# Mutating a nanobody against a DUF2849 domain-containing protein

The target is a DUF2849 domain-containing protein from Gammaproteobacteria.

Target sequence: MKKLLVIRNQNNHYLGRHGEWLDGSHVSALFRTEHRDAALNELFETNIRDFDLRGEILECEIDKHGYPVVELINPIAAVPDAMPATERAGGEALADDNTAT

Starting nanobody, numbered sequentially along the chain: QVQLVESGGGSVQAGGSLRLSCVASGDIDSIYAVGWFRQAPGKEREGVAALKLGYGRTYYADSVKGRFTVSLDNAKNTVYLQMNSLKPEDTALYYCAASSQGLRYPLRPEEYEYWGQGTQVTVSA

Co-folded model of the target and the binder:
Amino acid sequence: MKKLLVIRNQNNHYLGRHGEWLDGSHVSALFRTEHRDAALNELFETNIRDFDLRGEILECEIDKHGYPVVELINPIAAVPDAMPATERAGGEALADDNTAT
Amino acid sequence: QVQLVESGGGSVQAGGSLRLSCVASGDIDSIYAVGWFRQAPGKEREGVAALKLGYGRTYYADSVKGRFTVSLDNAKNTVYLQMNSLKPEDTALYYCAASSQGLRYPLRPEEYEYWGQGTQVTVSA
Repeated sequence: MKKLLVIRNQNNHYLGRHGEWLDGSHVSALFRTEHRDAALNELFETNIRDFDLRGEILECEIDKHGYPVVELINPIAAVPDAMPATERAGGEALADDNTAT
Repeated sequence: QVQLVESGGGSVQAGGSLRLSCVASGDIDSIYAVGWFRQAPGKEREGVAALKLGYGRTYYADSVKGRFTVSLDNAKNTVYLQMNSLKPEDTALYYCAASSQGLRYPLRPEEYEYWGQGTQVTVSA
């Protein structure tokens, strides 16, 4: 019975090992444990810092590299190039340091 | 597979300071926590300090609280143990260890999967 436990939030994102929320496309970065008490503790600690968290512990299969197999439900879009077509591209220029133009 | 290499050990007088380094390589994206352990002659290996990489939560043995500080340099994949106000009883072989999984007991050596070879710290009276 070799399963890993991961934590998923209300947005169908998975807890990363650094406390971030990830879409699951990079499975090596996910928090995981074989122990339910460690998973419960991590969920409680995360919920203290994120009051609105609605999280759940999920059992998942283990891939050939020992990483969790998870479903990519809510992908996080890659940031577009640093300078979207400025022309018409709509003028929602970000005030970032170098690409708002 | 994660490889860990400790450095920074040496001999100091009581009251002195040392900073140990633990450089991680290999599958470092999978590391959840890093711990420092020590073993003095005739004693069991004991936990000294640990760092969960998430919110940066740290753990210390009572015998080192206030004197030792664990920290992370993410850019260099290096965890440090700053040891201040060293005492002769801190003399030991110090090990860096890492876990890819969530931990039940961060200062227990059985929680950790990967181990370095150790660096000696000797504190003279």

All structures and binding outcomes here are computed predictions, not measurements.

## Round 1: Gly54Ile and Leu103Ser

The starting nanobody is the first incumbent. Its CDR2 Gly54 grazes the target loop Arg17, His18 and Gly19, and its CDR3 Leu103 grazes target Ala38. With both mutated, predicted binding is sharply reduced. No reliable pose emerges, but branched isoleucine may crowd a spot where glycine needs almost no room.

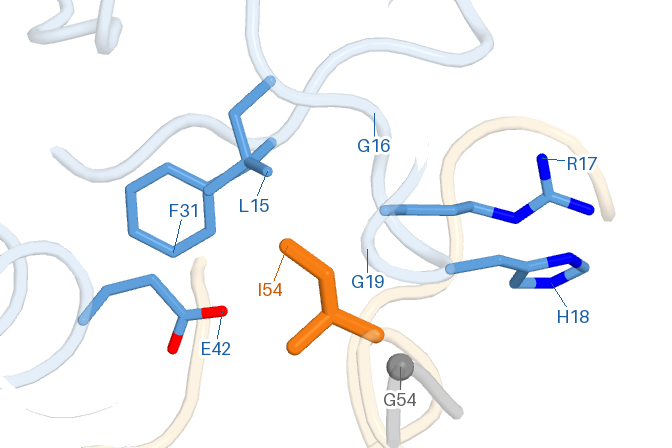
Gly54Ile overlaid on the incumbent's pose, with the old residue gray, the new one orange, and target residues including Arg17, His18 and Gly19 blue. In every panel, a dashed line is a polar contact in that particular model; the discussion ignores those that don't recur across predictions.

## Round 2: Gly54Ile, Thr58Pro and Gln101Tyr

Gly54Ile now accompanies mutations at CDR2 Thr58, which has no lasting target contact, and CDR3 Gln101, which rests against target Thr33 and Glu34 and hydrogen-bonds to the latter. Predicted binding is again greatly reduced. Without a dependable pose, the three effects cannot be separated.

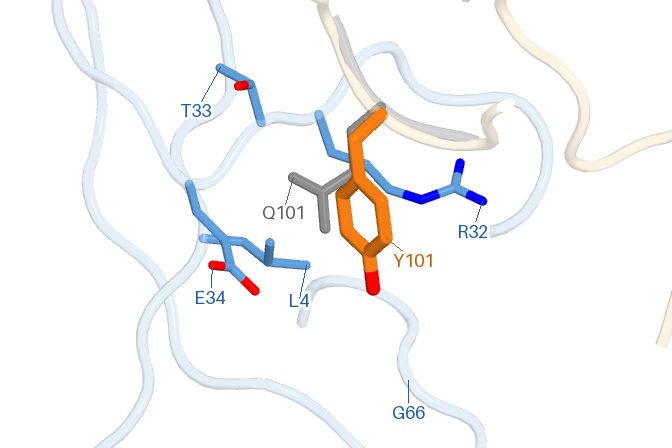
Gln101Tyr with target Leu4, Arg32, Thr33 and Glu34.

## Round 3: Gly54Ile and Gln101Tyr

The glycine beside target His18 and the glutamine bonded to target Glu34 change again, while binder Thr58 stays. The result is a large reduction in predicted binding, with an uncertain pose. Proline is therefore not needed for such a loss.

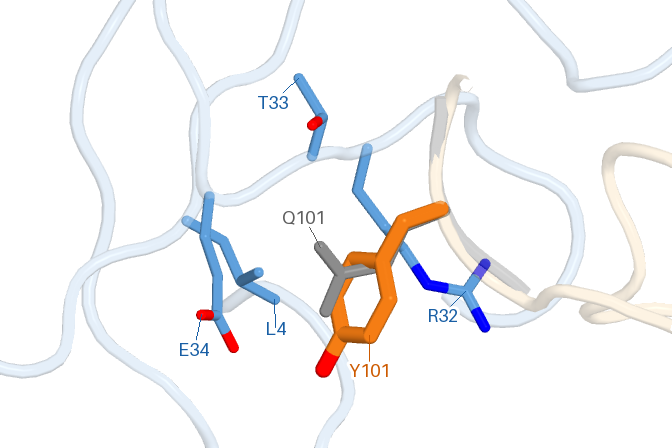
Gln101Tyr overlaid on the incumbent's pose near target Leu4, Arg32 and Glu34.

## Round 4: Gly54Ile, Gln101Tyr and Glu110Lys

The same pair is joined by a charge reversal at CDR3 Glu110, which makes no consistent target contact. Predicted binding is far below the incumbent's. The binder cannot be placed reliably, and the lysine offers no evident rescue.

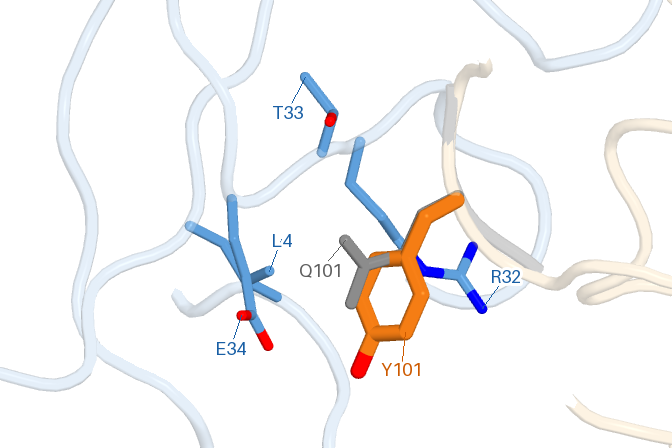
Gln101Tyr superimposed on the incumbent's pose beside target Arg32, Thr33 and Glu34.

## Round 5: Asp29Phe, Tyr32Leu and Gln101Tyr

In CDR1, Asp29 makes a backbone hydrogen bond to target Arg17, while Tyr32 lies against target Phe31 and Glu42 and hydrogen-bonds to the glutamate. Mutating both along with Gln101 reduces predicted binding. New contacts are unresolved, though leucine lacks the ring and hydroxyl that probably suit this aromatic and acidic patch.

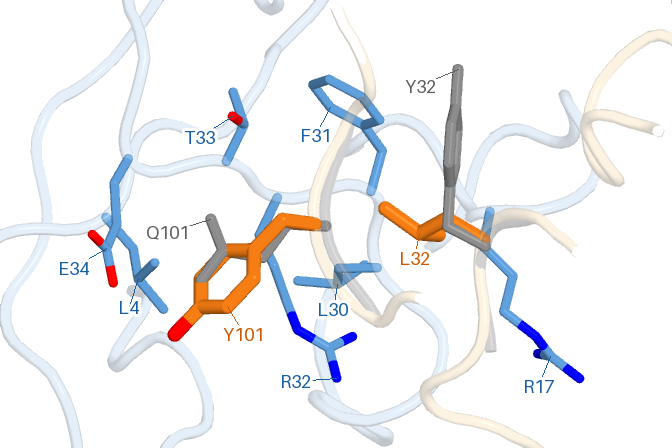
Gln101Tyr and Tyr32Leu overlaid on the incumbent's pose near target Phe31, Arg32 and Glu34.

## Round 6: Gly54Thr and Gly102Asn

Binder Gly54 borders target His18, and CDR3 Gly102 hydrogen-bonds through its backbone to target Thr33 and the backbone of target Arg32. Predicted binding is heavily reduced when both gain side chains. No clear pose forms, perhaps because these close approaches leave little spare space.

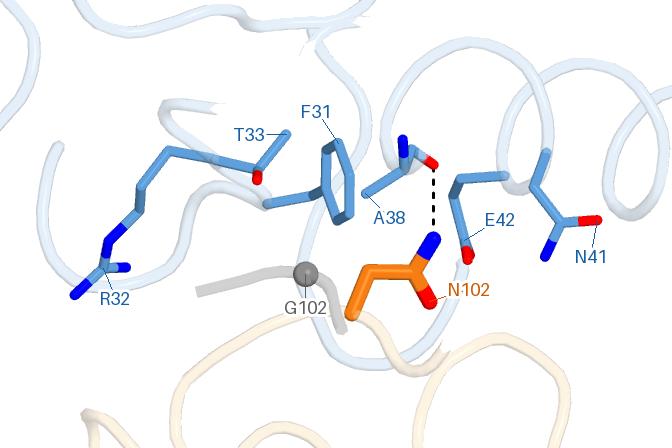
Gly102Asn among target Phe31, Arg32, Thr33 and Ala38.

## Round 7: Ser30Asn, Gly54Tyr and Ser100Gly

CDR1 Ser30 brushes target Arg17 and Arg32, CDR3 Ser100 brushes that same Arg32, and binder Gly54 adjoins the target's His18 loop. This combination reduces predicted binding. The pose is unreliable, so contacts cannot explain why the loss is milder than with the earlier Gly54 mutations.

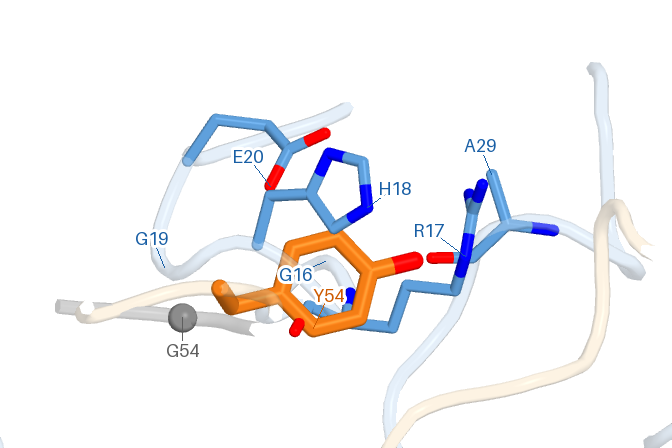
Gly54Tyr overlaid on the incumbent's pose beside target Arg17, His18 and Gly19.

## Round 8: Ile31Tyr, Tyr55Phe and Arg104Met

CDR1 Ile31 has a backbone hydrogen bond to target Arg17, and CDR2 Tyr55 leans on target Gly19 and Arg49. CDR3 Arg104 contacts target His35 and forms a salt bridge with target Asp37. Predicted binding is greatly improved, and this variant becomes the incumbent.

Met104 settles against Asp37, Ala38 and Asn41 on a target helix, Phe55 keeps the tyrosine's packing, and Tyr31 only skims target Arg17 and His18. Binder Asp29 gains a backbone hydrogen bond to target His18. Binder Asp27 loses its hydrogen bond to target Tyr67, and binder Lys52 its salt bridge to target Glu42. Flexible, nonpolar methionine may fit the helix better than arginine, although no mutation is isolated here.

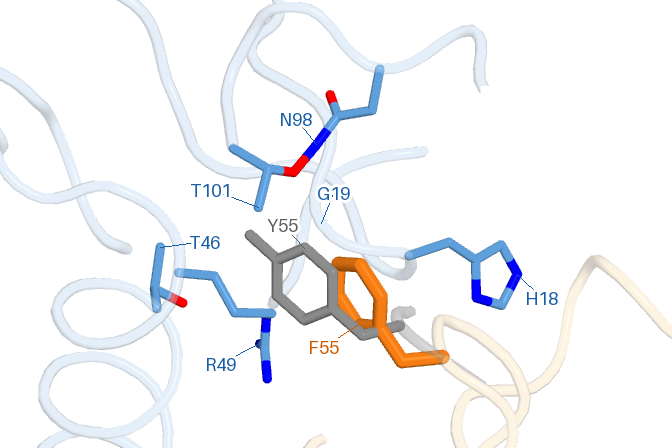
Tyr55Phe with target His18, Gly19 and Arg49.

## Round 9: Phe55Tyr and Gln101Tyr

Binder Phe55, against target Gly19 and Arg49, regains its hydroxyl, and Gln101, the original partner of target Thr33 and Glu34, becomes aromatic. The pair improves predicted binding and is carried forward in the new incumbent.

Tyr55 keeps the same neighbors, while Tyr101 lies against target Leu4 and Arg32. A ring suits both leucine and arginine's flat charged group, which plausibly explains the gain, though the restored hydroxyl may contribute. The earlier losses with Gln101Tyr probably reflect its companion mutations or the different background.

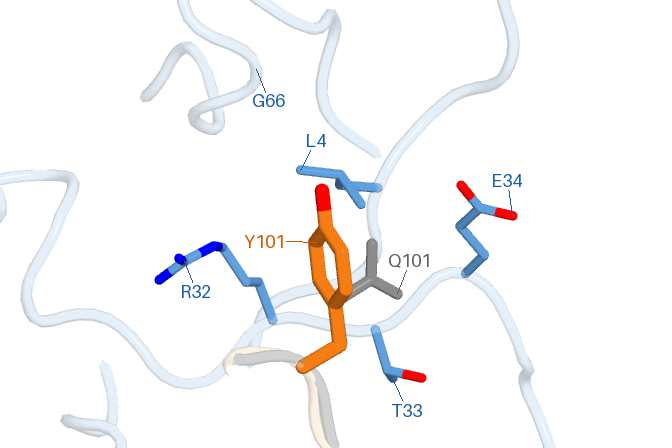
Gln101Tyr with target Leu4, Arg32, Glu34 and Gly66.

## Round 10: Asp29Phe and Gly54Ile

In this incumbent, Asp29 makes backbone hydrogen bonds to target Arg17 and His18, and Gly54 makes one to that same His18. Replacing both sharply reduces predicted binding. There is no trustworthy pose, but two holds on one target loop may be disturbed together.

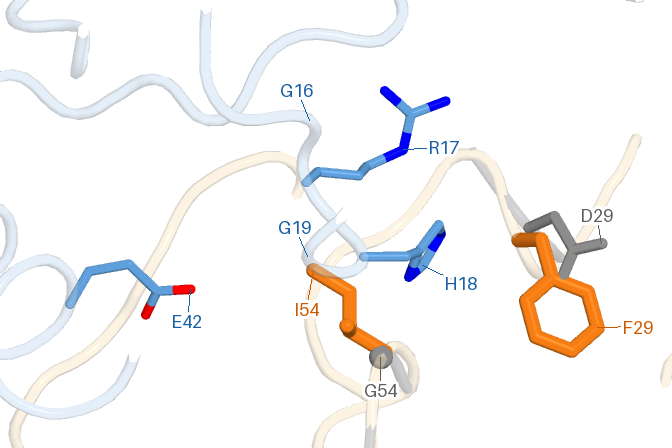
Gly54Ile and Asp29Phe overlaid on the incumbent's pose near target Arg17, His18 and Gly19.

## Round 11: Gly54Ile and Met104Arg

Binder Gly54, bonded to target His18, changes alongside Met104, which covers target Asp37, Ala38 and Asn41. A steep reduction in predicted binding follows. The pose is unresolved, and since Gly54Ile recurs in so many losses, this says little about arginine itself.

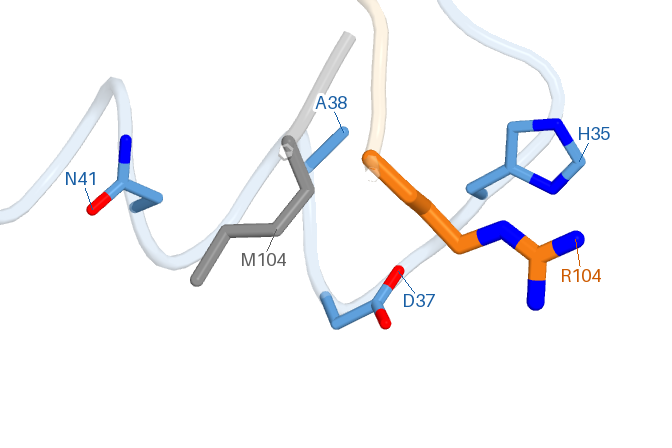
Met104Arg with target His35, Asp37, Ala38 and Asn41.

## Round 12: Tyr31Ile, Tyr32Leu and Gly54Ile

Binder Tyr31 skims the target's His18 loop, Gly54 bonds to it, and Tyr32 engages target Phe31 and Glu42. With all three replaced, predicted binding is reduced.

The pose shifts. Ile54 nestles against target Leu15, Arg17, Gly19, Phe31 and Glu42, and both new isoleucines make backbone hydrogen bonds to target Arg17. Leu32 contacts target Arg17 and Phe31 but offers no hydrogen bond to Glu42. Binder Lys52 also loses its salt bridge to target Glu45, so the added packing apparently fails to repay the polar contacts lost.

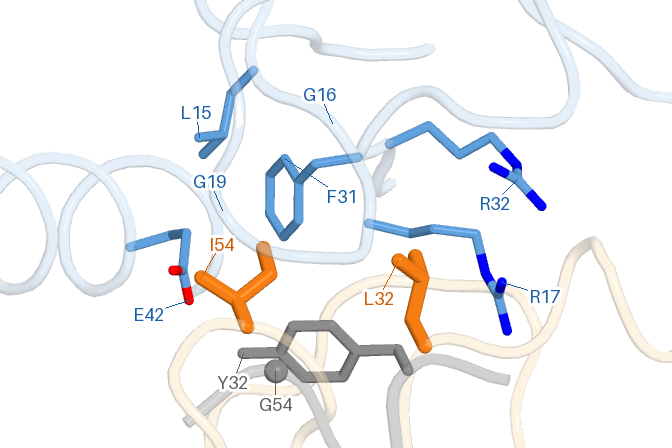
Gly54Ile and Tyr32Leu among target Leu15, Arg17, Phe31 and Glu42.

## Round 13: Asp29Phe, Gly54Ile and Pro109Ala

Binder Asp29 and Gly54, both bonded to target His18, are mutated with CDR3 Pro109, which has no stable target contact. Predicted binding is greatly reduced. As in round 10, no dependable pose appears, and removing the proline brings no apparent relief.

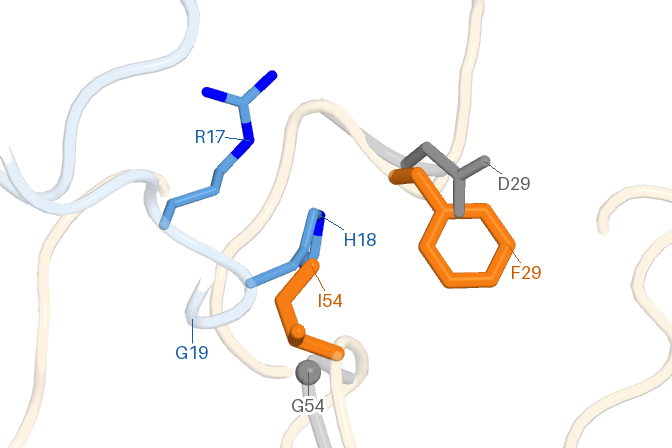
Asp29Phe and Gly54Ile superimposed on the incumbent's pose beside target Arg17, His18 and Gly19.

## Round 14: Gly102His and Tyr105Leu

In CDR3, Gly102 bonds to target Arg32 and Thr33, while Tyr105 only brushes target Asp37. These mutations strongly reduce predicted binding. The pose is uncertain, but histidine, like asparagine earlier, may keep the two backbones apart.

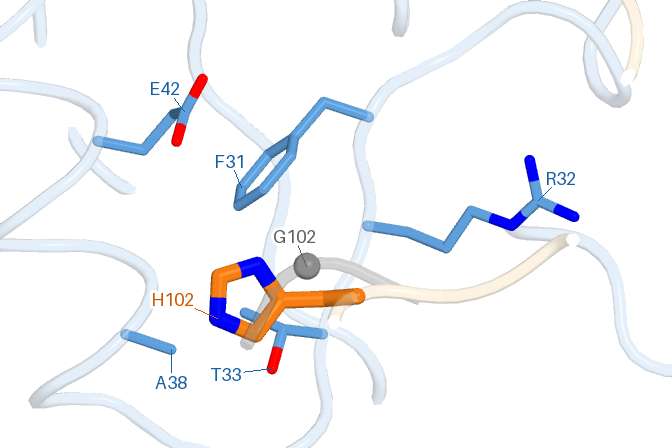
Gly102His among target Phe31, Arg32, Thr33 and Ala38.

## Round 15: Asp29Phe and Tyr31Ile

Binder Asp29 bonds through its backbone to target Arg17 and His18, which binder Tyr31 touches lightly. Here predicted binding is reduced. In a shifted pose, Phe29 keeps only the Arg17 bond, Ile31 stays peripheral, and binder Arg57 gains a salt bridge to target Glu42. Losing the His18 bond, or a negative charge near target Arg17, may outweigh that gain.

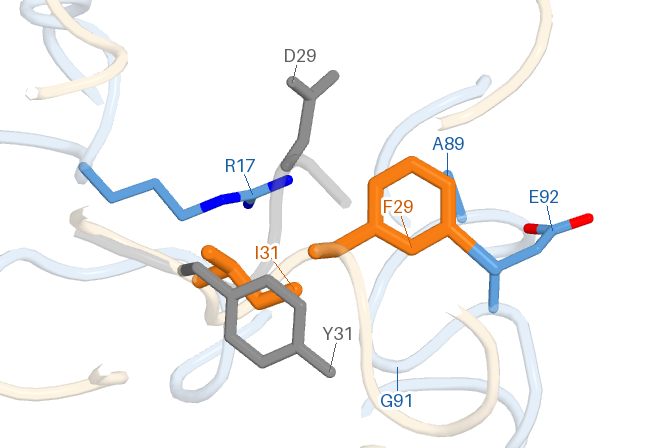
Asp29Phe and Tyr31Ile, with the incumbent overlaid on the new pose, near target Arg17, Ala89 and Glu92.

## Round 16: Gly54Ile and Thr58Pro

Both mutations fall in CDR2, where Gly54 bonds to target His18 and Thr58 has no regular target partner. Predicted binding is sharply reduced. Ile54 presses against target Arg17, His18, Gly19 and Glu42 without glycine's hydrogen bond, and Pro58 stays unengaged. The salt bridge from binder Lys52 to target Glu45 disappears again, suggesting that isoleucine fits only at a cost to its neighbors, though proline may also strain the loop.

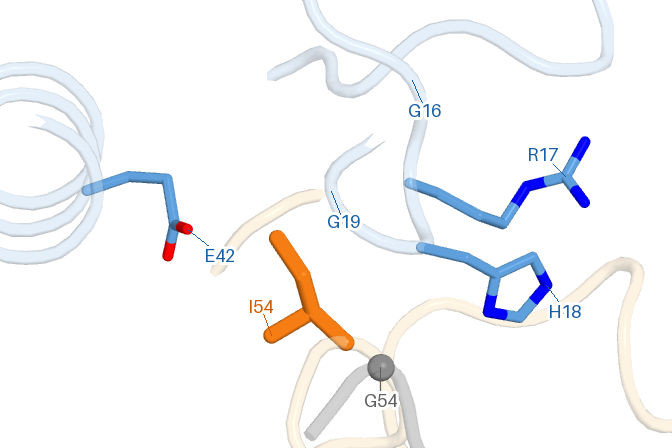
Gly54Ile with target Arg17, His18, Gly19 and Glu42.

## Round 17: Gly54Ile, Thr58Pro and Leu103Ser

The previous pair is combined with a mutation of binder Leu103, which lightly contacts target Ala38. Against the incumbent, the reduction in predicted binding is large. No reliable pose remains, and serine's effect cannot be separated from the likely disruption of CDR2.

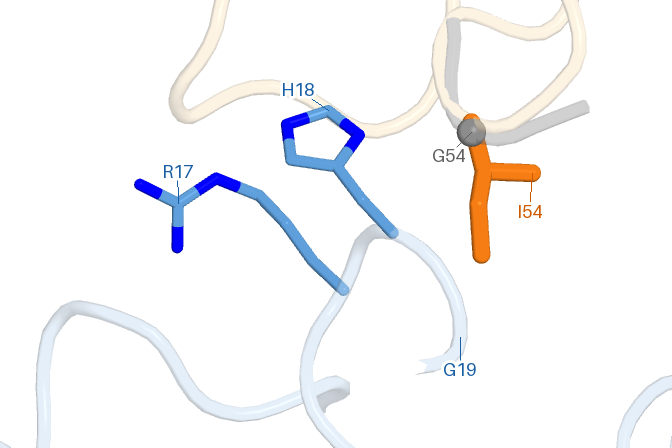
Gly54Ile overlaid on the incumbent's pose beside target Arg17, His18 and Gly19.

## Round 18: Tyr31Glu, Gly102Asp and Met104Trp

Binder Tyr31 borders target Arg17, Gly102 pairs with the backbone of target Arg32, and Met104 rests on the target helix. Changing them greatly reduces predicted binding. Contacts are unresolved, but aspartate may obstruct the backbone pairing while bringing negative charge near an acidic helix, and tryptophan may be too bulky.

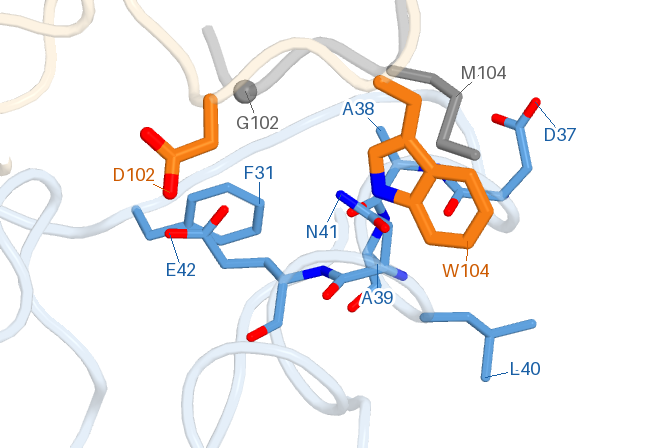
Met104Trp and Gly102Asp overlaid on the incumbent's pose near target Asp37, Ala38, Asn41 and Glu42.

## Round 19: Tyr32Leu and Leu103Ser

Binder Tyr32 sits against target Phe31 and hydrogen-bonds to target Glu42, while Leu103 grazes target Ala38. Predicted binding is severely reduced. No convincing pose results. Losing the tyrosine's ring and hydroxyl is a plausible cause, though Leu103 may also support the shape of CDR3.

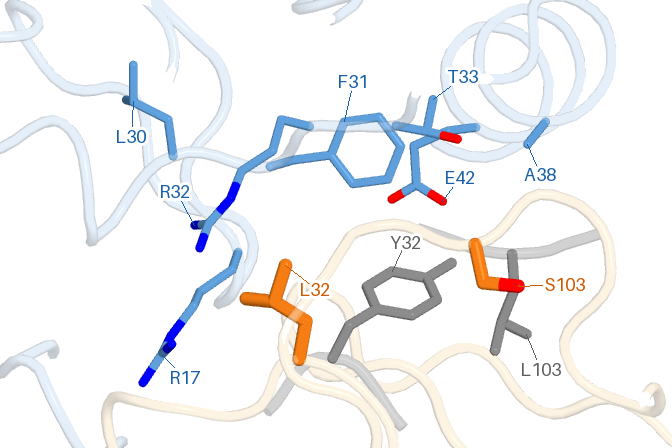
Tyr32Leu and Leu103Ser with target Phe31, Ala38 and Glu42.

## The resulting design

The best design is the round 9 incumbent, which differs from the start by Ile31Tyr, Gln101Tyr and Arg104Met. Its predicted binding is greatly improved over the start, and its interface is modelled with moderate confidence.

Final sequence: QVQLVESGGGSVQAGGSLRLSCVASGDIDSYYAVGWFRQAPGKEREGVAALKLGYGRTYYADSVKGRFTVSLDNAKNTVYLQMNSLKPEDTALYYCAASSYGLMYPLRPEEYEYWGQGTQVTVSA

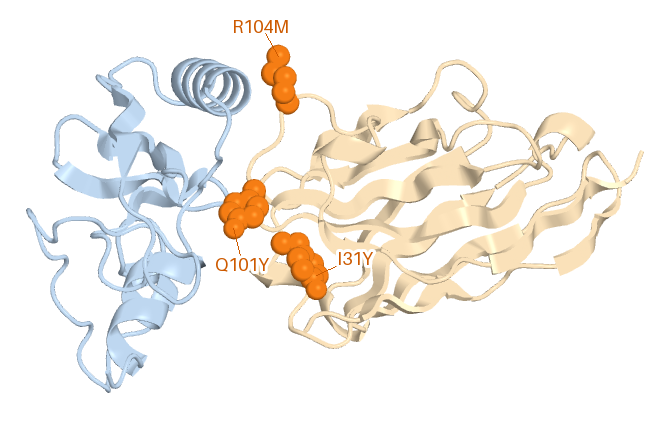
The final complex, with the target pale blue, the binder pale orange and the side chains that differ from the start as orange spheres.

## What the predictions favor

The predictions favor close backbone contact with two target loops. Binder Asp29, Ser30 and Gly54 hold the loop containing target Arg17 and His18, while binder Gly102 holds target Arg32 and Thr33. Glycine appears preferred at binder positions 54 and 102, since every replacement comes with reduced predicted binding, although always alongside other mutations.

Around these sites, the favored binder places tyrosines at position 32 against target Phe31 and Glu42, and at 101 against target Leu4 and Arg32. An aromatic ring at 55 covers target Gly19 and Arg49, and flexible, nonpolar Met104 covers the target helix around Ala38. Positively charged binder Lys52 and Arg57 pair with target Glu45, though Arg57 also lies near the like charge of target Arg49.

The predictions argue against adding side chains at either glycine, and against combinations containing Tyr32Leu or Asp29Phe. Extra hydrophobic contact does not appear to pay here when it costs the hydrogen bonds to target His18 or the salt bridge from binder Lys52 to target Glu45.